# Editing an antibody against an FeS cluster biogenesis protein

The target is an FeS cluster biogenesis domain-containing protein from Burkholderiales: MITVTPAAARQILIAAEQAGMEEPLLRIAARFDDDTDELEIGMGFDDRREQDEEIRSEGVILLVSPTSRVPLEGTVLDYVETAPDEFRFVFGRDPQHED

The starting binder is an antibody Fv, made of a VH and a VL chain: VH: EVQLVESGGGLVQPGRSLRLSCAASGFDFSNADMHWVRQAPGKGLEWVSGISDGLGSTGYADSVKGRFIISRDNAKNSLHLQMNSLRVEDTALYYCAKDRMNILYVYNYPLNSGMGVWGQGTTVTVSS VL: QSVLTQPPSVSGAPGQRVTISCTGSSSFNISKSSVHWYQQLPGTAPKLLIYDNEDRESGVPDRFSGSKSGTSASLAITGLQAEDEADYYCQSYDDSLYTWVFGGGTRLTVL

The two are predicted to dock like this:
Amino acid sequence: MITVTPAAARQILIAAEQAGMEEPLLRIAARFDDDTDELEIGMGFDDRREQDEEIRSEGVILLVSPTSRVPLEGTVLDYVETAPDEFRFVFGRDPQHED
Amino acid sequence: EVQLVESGGGLVQPGRSLRLSCAASGFDFSNADMHWVRQAPGKGLEWVSGISDGLGSTGYADSVKGRFIISRDNAKNSLHLQMNSLRVEDTALYYCAKDRMNILYVYNYPLNSGMGVWGQGTTVTVSS
Amino acid sequence: QSVLTQPPSVSGAPGQRVTISCTGSSSFNISKSSVHWYQQLPGTAPKLLIYDNEDRESGVPDRFSGSKSGTSASLAITGLQAEDEADYYCQSYDDSLYTWVFGGGTRLTVL
Repeated sequence: MITVTPAAARQILIAAEQAGMEEPLLRIAARFDDDTDELEIGMGFDDRREQDEEIRSEGVILLVSPTSRVPLEGTVLDYVETAPDEFRFVFGRDPQHED
Repeated sequence: EVQLVESGGGLVQPGRSLRLSCAASGFDFSNADMHWVRQAPGKGLEWVSGISDGLGSTGYADSVKGRFIISRDNAKNSLHLQMNSLRVEDTALYYCAKDRMNILYVYNYPLNSGMGVWGQGTTVTVSS
Repeated sequence: QSVLTQPPSVSGAPGQRVTISCTGSSSFNISKSSVHWYQQLPGTAPKLLIYDNEDRESGVPDRFSGSKSGTSASLAITGLQAEDEADYYCQSYDDSLYTWVFGGGTRLTVL
């Protein structure tokens, strides 16, 4: 199960407010590249789809399609300072999931 | 309301230039993926160009590469298409279109979700 | 000629079911890409009907449905009505080339 840190949730909600969204839904899509096994990820605001799993984390509703569930297992979405005054979304591993 | 209004079309001679604009309102323009799509008289839809905010990526149809330049001005909520070296076959109604999603992050997974909002179009006629 | 092939026209009587196909080619394979469908009424801008193969845009009646199997996608319209008379386009995306491609379009006539 993917989770969102408080910092990432805050930034997502700021972006949703700037977009004028009253109840934002964040789609996170992921797959492994067939050749490199690298995780490929995209996320953006979307509408509900019939087969989505909805996950509430830190006040954000995440939409995850069936094909994205396995690639996103044990993933943590964070928003961190990568350089002075430079913040980015990052996807990392949940230490507890990696047992 | 989400609205897109194109302008800048007109009659020009081959080899000349034109600059199209698309005024956007009712959504956060800075997070939206935007496109130009054209339709020649009596013909189907042809994608011309697209621009993504998050990666600064741009794309062009082969028919316009090297001649057209897509750009956006987030401060003015406007999308632009600079059309240089115009040809008769560029004659068309040019639409501005917005992707359904507001993209926040992409790492090699482009979120292609369809063009949910369209303007009314602006006509470009290239003729001697 | 588009790399996404649609029949140039289809027709049906009110209340009937029609389908419109969209087939990729060797140069543009849609088996791993999403397909979207648009309706264009005469003299108007296109309108998104179906996105990501089968999901209906808000406000689109459930008599419109989409599907994809292998290298072919289909738009189905049941309970055909006079106002469905329009041009219909499929569209997909090639992420290796960062390009979008429309099908050639299908004119639906309601008899």

The site centres on a target strand running from Leu39 to Phe45, followed by a charged loop bearing Asp46, Asp47 and Arg49. The antibody's long CDR-H3 loop lies along the strand, while VL approaches Arg49. Residues are numbered sequentially along each chain, not by an antibody scheme.

Every structure and outcome here is a computed prediction, with no lab measurement behind it. Each mutant is built from the best design so far, the incumbent, and compared with it.

## 1. What does VH Tyr107Leu do?

The mutant ranks far lower than the starting design. Tyr107, in CDR-H3, makes a backbone hydrogen bond with target Ile41, and with leucine the antibody has no reliable placement. Leucine has the same backbone groups, so the side chain seems to matter too, although the contacts do not show why.

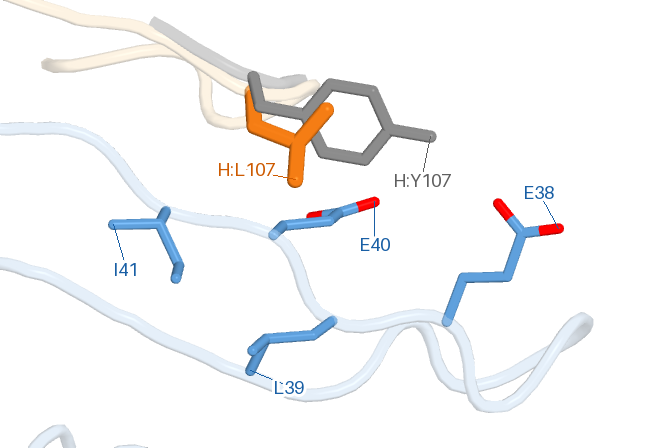
VH Tyr107Leu beside target Glu38 to Ile41, with the old side chain in gray, the new one in orange and target residues in blue. The close-ups each come from a single predicted structure, whose polar contacts are dashed; the text goes by what most predictions agree on, which may be fewer bonds.

## 2. How does VH Leu111Asn fare?

The modelled interface deteriorates sharply. Leu111, further along CDR-H3, rests against target Gly42 and Met43, whereas the mutant yields no trustworthy complex. Glycine leaves the strand's surface open for a nonpolar side chain to cover, and polar asparagine is probably ill suited to the job.

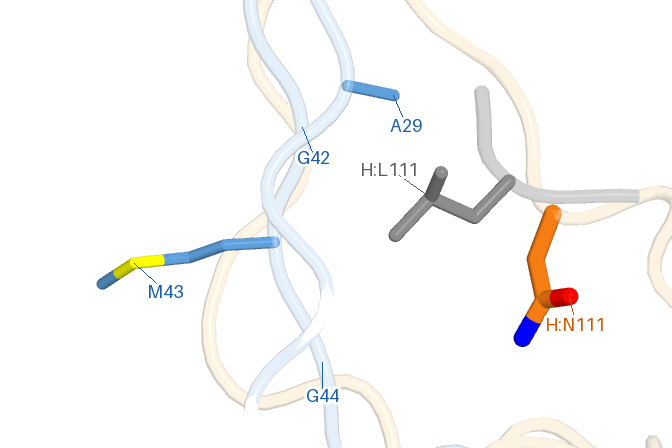
VH Leu111Asn, overlaid on the earlier design's pose, with target Ala29, Gly42, Met43 and Gly44.

## 3. What happens with VL Tyr51Trp?

Predicted binding is greatly reduced. Tyr51 is a framework residue that lies against target Arg49, a common pairing of an aromatic ring with arginine. Tryptophan is aromatic too, but leaves the binding geometry uncertain. Its larger ring system may not fit among the residues gathered around Arg49.

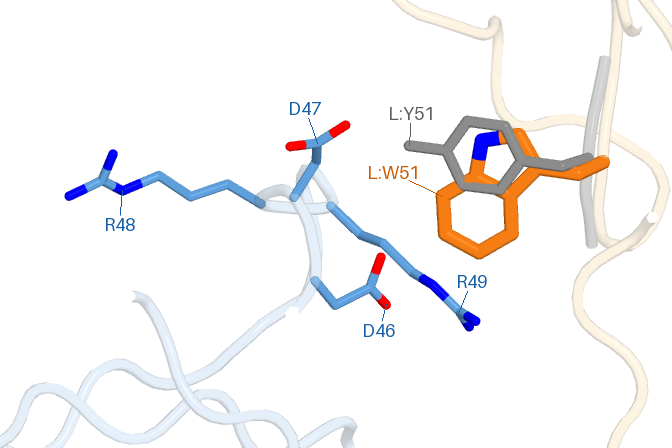
VL Tyr51Trp with target Asp46, Asp47, Arg48 and Arg49.

## 4. Where does VL Asp52Ala rank?

It ranks far lower than the incumbent. Asp52, in CDR-L2, presses against target Arg49 and forms a salt bridge with it. Alanine has neither the charge nor the reach to do the same, which plausibly explains why the mutant finds no convincing position on the target.

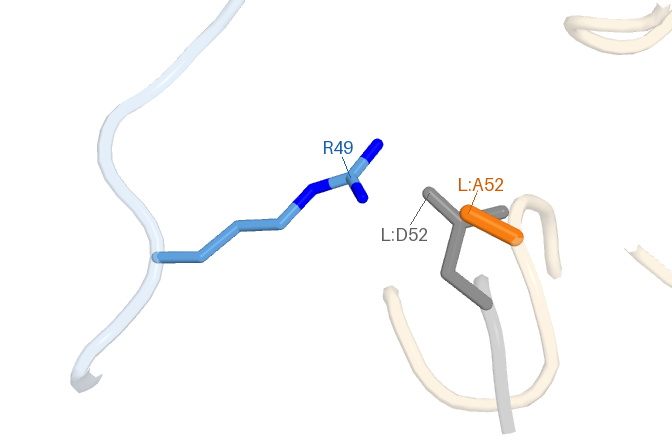
VL Asp52Ala next to target Arg49.

## 5. What is the effect of VH Ser113Thr?

The predicted effect is strongly negative. Ser113, late in CDR-H3, hydrogen bonds to target Arg49. Threonine keeps a hydroxyl, yet the mutant's contacts are too uncertain to read. Its extra methyl group may crowd the spot or turn the hydroxyl away.

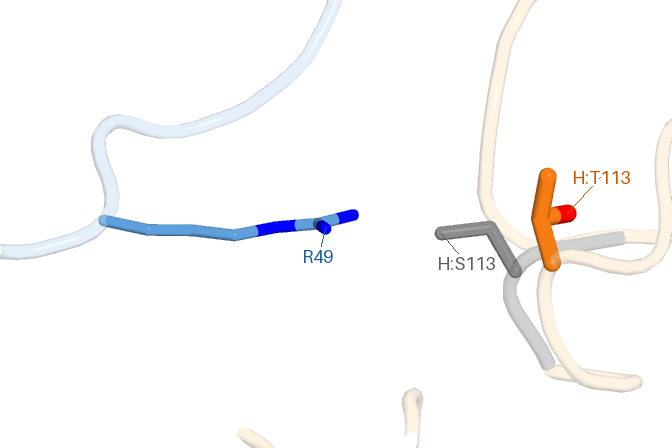
VH Ser113Thr alongside target Arg49.

## 6. How does VH Tyr109Phe compare?

This mutant is predicted to bind much more weakly. Tyr109 of CDR-H3 spreads across target Ala29, Ala30, Arg31, Glu40 and Ile41, while phenylalanine gives no dependable arrangement. Only a hydroxyl is removed, suggesting that a polar tip suits this partly charged patch, though no specific hydrogen bond accounts for the loss.

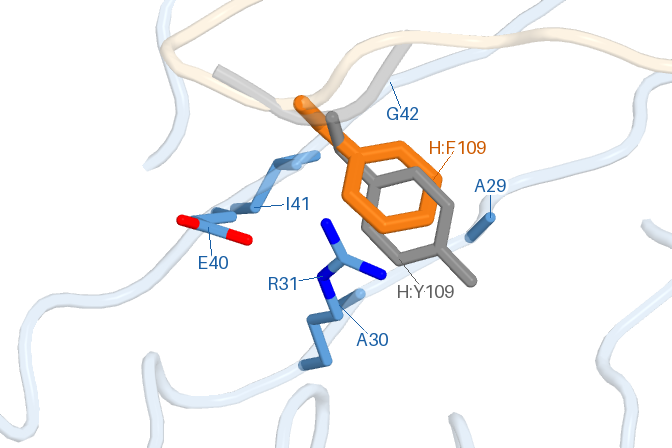
VH Tyr109Phe with target Ala29 to Arg31 and Glu40 to Gly42.

## 7. What comes of VH Tyr107Arg?

The modelled interface improves, and this mutant becomes the incumbent. Arginine keeps the backbone hydrogen bond to target Ile41, while elsewhere VL Asp52 loses its close packing against target Arg49. Those contacts do not explain the gain. A positive charge may suit nearby target Glu38 and Glu40, and both tyrosine and arginine offer a polar end that leucine lacks.

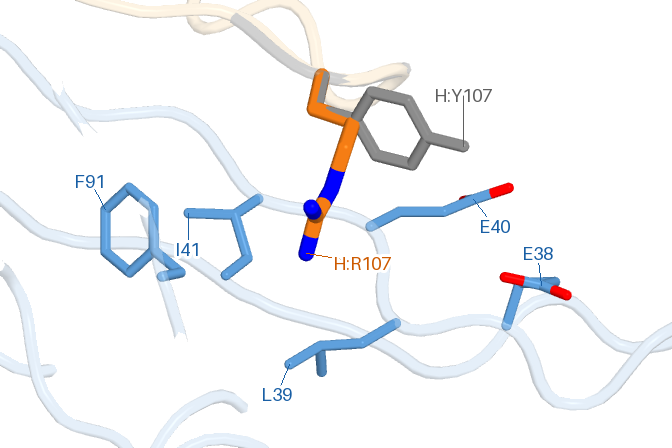
VH Tyr107Arg with target Glu38 to Ile41 and Phe91.

## 8. What does VH Ile103Phe change?

Against the new incumbent, the mutant ranks far lower. Ile103, in CDR-H3, only grazes target Met43 and Gly44, and phenylalanine merely brushes these and Gly42.

Elsewhere, VH Tyr109 gains contact with target Gly42, and VH Pro110 with target Arg31. However, VH Arg100 loses its salt bridge to target Asp47, and VH Asn102 no longer rests on target Met21 and Phe45. The bulky ring seems to shift how the loop sits.

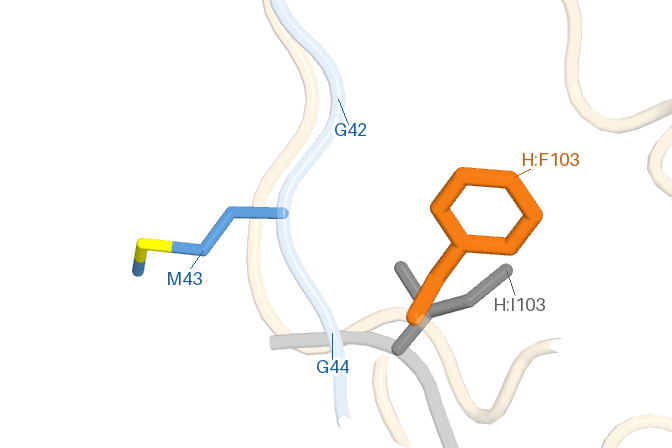
VH Ile103Phe near target Gly42, Met43 and Gly44.

## 9. How does the interface respond to VH Tyr105Asp?

The modelled interface deteriorates badly. In the incumbent, Tyr105 of CDR-H3 nestles against target Ile41, Met43 and Phe91, and pairs its backbone with that of Met43. With aspartate, no clear binding mode emerges. A short, charged side chain is likely a poor replacement for a ring on this hydrophobic surface.

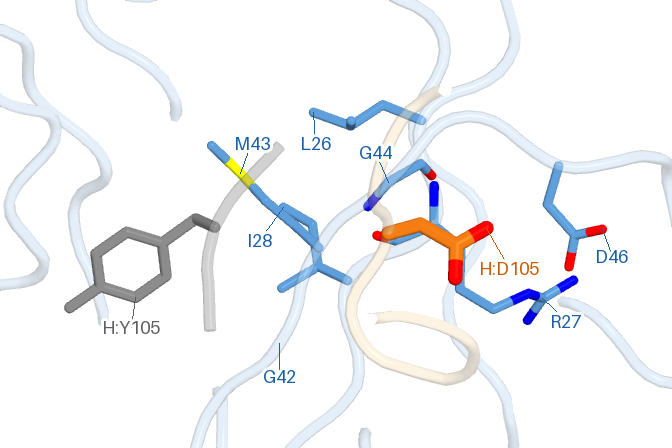
VH Tyr105Asp, overlaid on the earlier design's pose, with target Leu26 to Ile28, Gly42 to Gly44 and Asp46.

## 10. And what about VH Tyr105Arg?

Predicted binding is again much reduced. The ring that covers target Ile41, Met43 and Phe91 is gone, and the complex cannot be modelled with confidence. Since both charges fare poorly, the likelier problem is lost aromatic packing, which even arginine's length does not appear to replace.

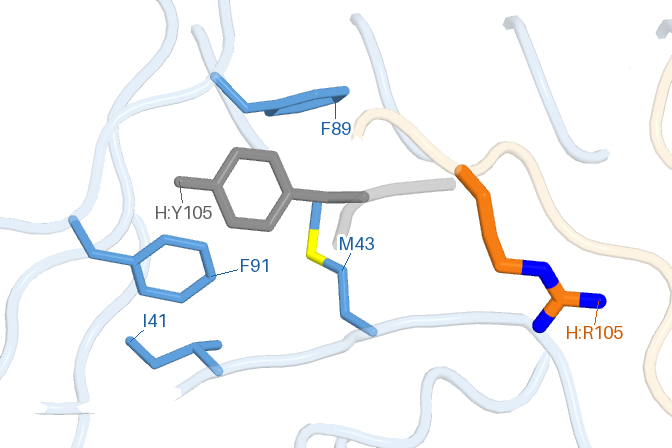
VH Tyr105Arg, placed on the earlier design's pose, with target Ile41, Met43, Phe89 and Phe91.

## 11. What follows from VH Leu111Pro?

The edit has a large negative predicted effect. Leucine's fit over target Gly42 and Met43 gives way to an unresolved interface. Proline is nonpolar, but it has little reach and constrains the backbone. Taken with the asparagine mutant, this suggests that leucine's shape matters along with its hydrophobicity.

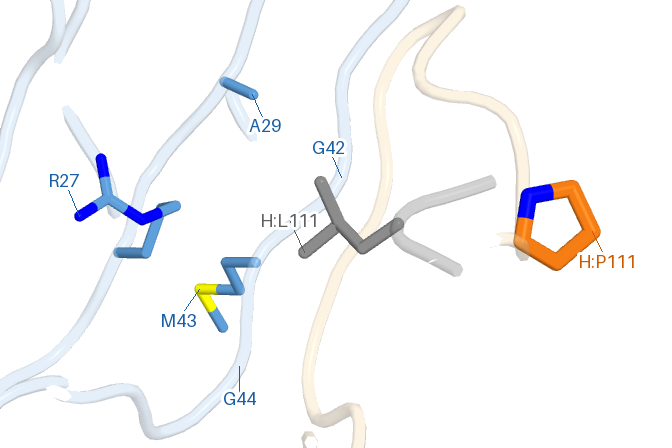
VH Leu111Pro, superimposed on the earlier design's pose, with target Arg27, Ala29 and Gly42 to Gly44.

## 12. How does VH Met101His turn out?

It is predicted to bind far more weakly than the incumbent. Met101, in CDR-H3, lies against target Arg27, Gly44 and Asp46, but the histidine mutant has no well-defined position. Flexible methionine can presumably mould itself to this surface in a way that a rigid, polar ring cannot.

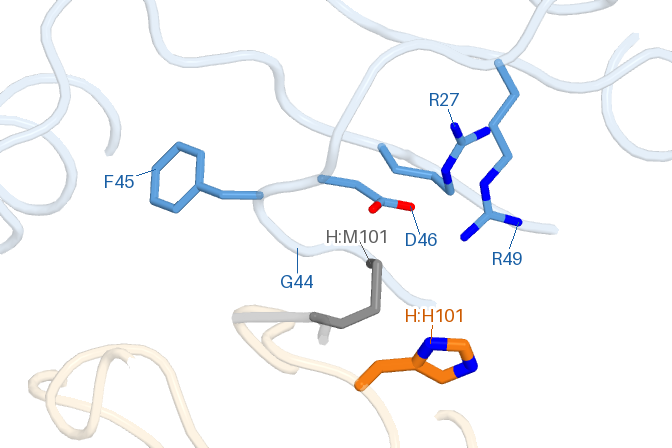
VH Met101His with target Arg27, Gly44, Phe45, Asp46 and Arg49.

## 13. Where does VH Leu104Phe land?

The mutant ranks much lower. Leu104 of CDR-H3 contacts target Met43 and Phe45 and makes a backbone hydrogen bond with Met43. Phenylalanine keeps all of this and also reaches target Leu26, Gly44 and Phe89, so the contacts alone do not explain the drop. The ring may overfill the space, and touching more of the target need not mean fitting it better.

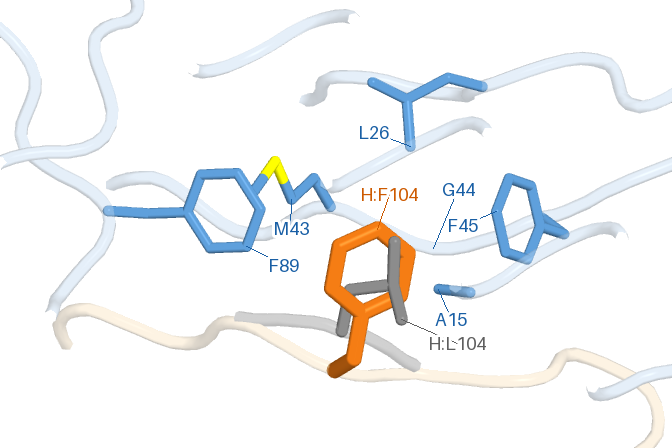
VH Leu104Phe among target Ala15, Leu26, Met43, Gly44, Phe45 and Phe89.

## 14. What does VH Ile103Asp bring?

Predicted binding is sharply reduced. Isoleucine only skims target Met43 and Gly44, yet aspartate leaves the whole arrangement in doubt. Lost packing is an unlikely cause. The target is acidic overall, so an added negative charge may be repelled, or it may disturb the loop's shape.

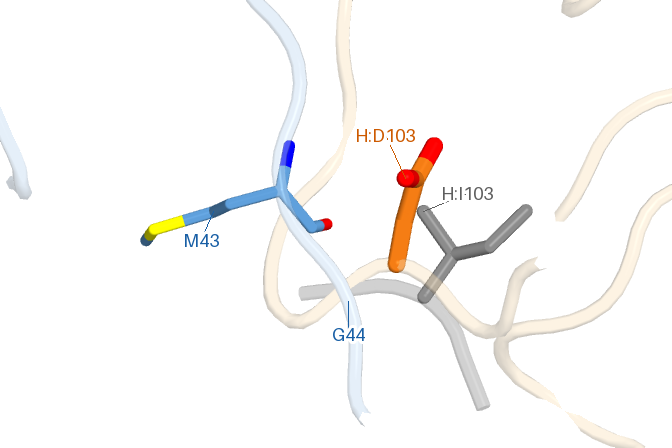
VH Ile103Asp beside target Met43 and Gly44.

## 15. How does VH Tyr105Ser perform?

The modelled interface deteriorates severely. Serine retains a hydroxyl but has no ring to lay against target Ile41, Met43 and Phe91, and the mutant gives no credible docking. Because serine is neutral, this strengthens the inference that the aspartate and arginine mutants also suffer from losing the ring.

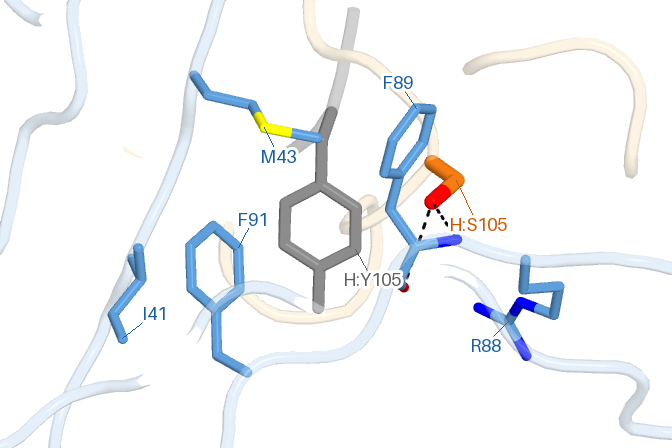
VH Tyr105Ser with target Ile41, Met43, Arg88, Phe89 and Phe91.

## 16. What is the result of VH Arg100Asn?

The mutant ranks lower than the incumbent. Arg100, early in CDR-H3, forms salt bridges with target Asp46 and Asp47, despite sitting near the like charge of target Arg49. Asparagine makes only glancing contact with these and target Phe45.

VL Asp52 and Asp55 also lose their salt bridges to Arg49, and Asp55 its packing there. New hydrogen bonds link VH Asn31 to target Ala19 and VL Lys32 to target Arg31, and VH Leu104 reaches target Phe89. These gains apparently cannot make up for the disrupted charge network.

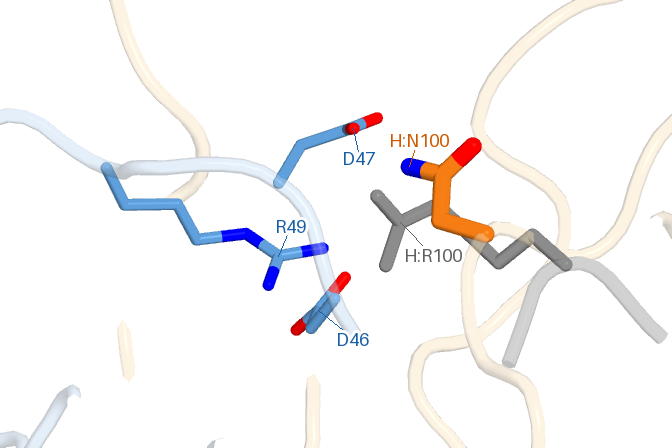
VH Arg100Asn with target Asp46, Asp47 and Arg49.

## 17. What happens with VH Ile103Lys?

Predicted binding is improved, and the edit joins VH Tyr107Arg in a new incumbent. Lysine, like isoleucine, hardly meets target Met43 and Gly44, so direct contacts offer no explanation. Longer-range attraction to the acidic target is plausible. It would fit the poor showing of aspartate, while lysine's flexibility may avoid the shift seen with phenylalanine.

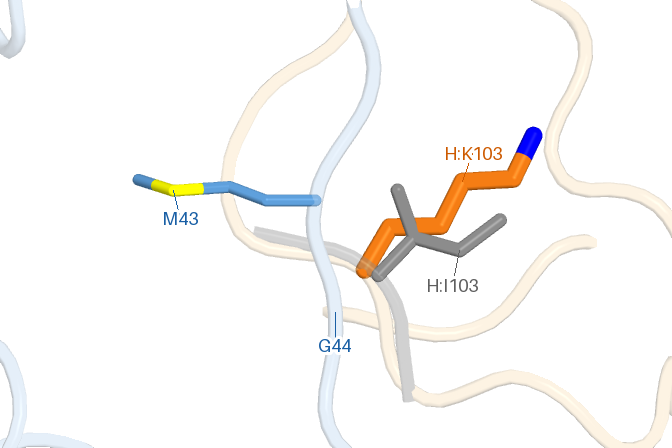
VH Ile103Lys near target Met43 and Gly44.

## 18. How does VH Ser113Glu fare?

The predicted effect is negative, and the incumbent stays. Serine's hydrogen bond to target Arg49 becomes a salt bridge, which by itself would not suggest a loss. But VL Asp52 and Asp55 already pair with that arginine, so another acid may crowd them. Together with the threonine mutant, this points to limited room.

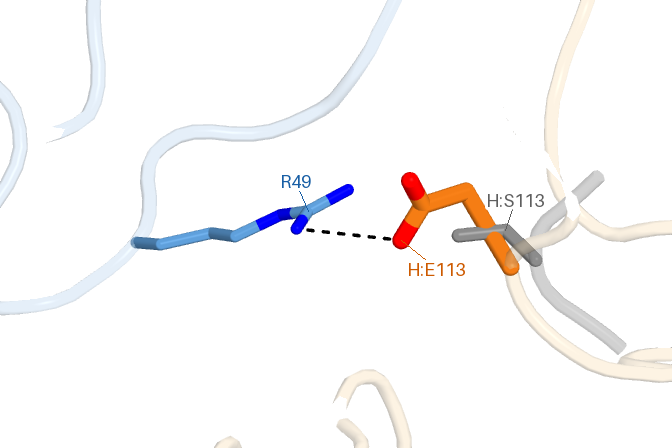
VH Ser113Glu next to target Arg49.

## The best design

The best design carries VH Tyr107Arg and VH Ile103Lys. It ranks far higher than the start, although its predicted interface is only moderately confident. In this model, VH Arg107 also hydrogen bonds to the backbone of target Leu39, and VL Asp95 forms a salt bridge with target Arg31.

Its sequence is: VH: EVQLVESGGGLVQPGRSLRLSCAASGFDFSNADMHWVRQAPGKGLEWVSGISDGLGSTGYADSVKGRFIISRDNAKNSLHLQMNSLRVEDTALYYCAKDRMNKLYVRNYPLNSGMGVWGQGTTVTVSS VL: QSVLTQPPSVSGAPGQRVTISCTGSSSFNISKSSVHWYQQLPGTAPKLLIYDNEDRESGVPDRFSGSKSGTSASLAITGLQAEDEADYYCQSYDDSLYTWVFGGGTRLTVL

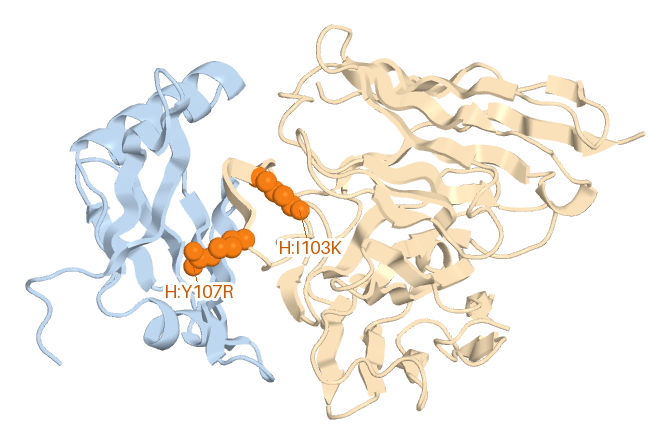
The whole final complex, with the target in pale blue, the binder in pale orange and the side chains from VH Ile103Lys and Tyr107Arg as orange spheres.

## What this target wants from a binder

The predictions favor a CDR-H3 that pairs backbone to backbone with target Ile41, Met43 and Phe45, through VH positions 102, 104, 105 and 107. Around that pairing they favor closely fitted side chains: flexible methionine at VH 101, leucine at VH 104 and 111, and tyrosine at VH 105 and 109.

At the charged loop, they favor VH Arg100 facing target Asp46 and Asp47, with target Arg49 surrounded by aromatic VL Tyr51, acidic VL Asp52 and Asp55, and small, polar VH Ser113. The predicted gains come from long, positively charged side chains at VH 103 and 107, where the original side chains do little packing against the target.

The changes to avoid are extra bulk at VH 104, VH 113 or VL 51, phenylalanine or aspartate at VH 103, leucine at VH 107, loss of the ring at VH 105, and loss of charge at VH 100 or VL 52. Even conservative edits can be costly in these models when the side chain already has a close partner on the target.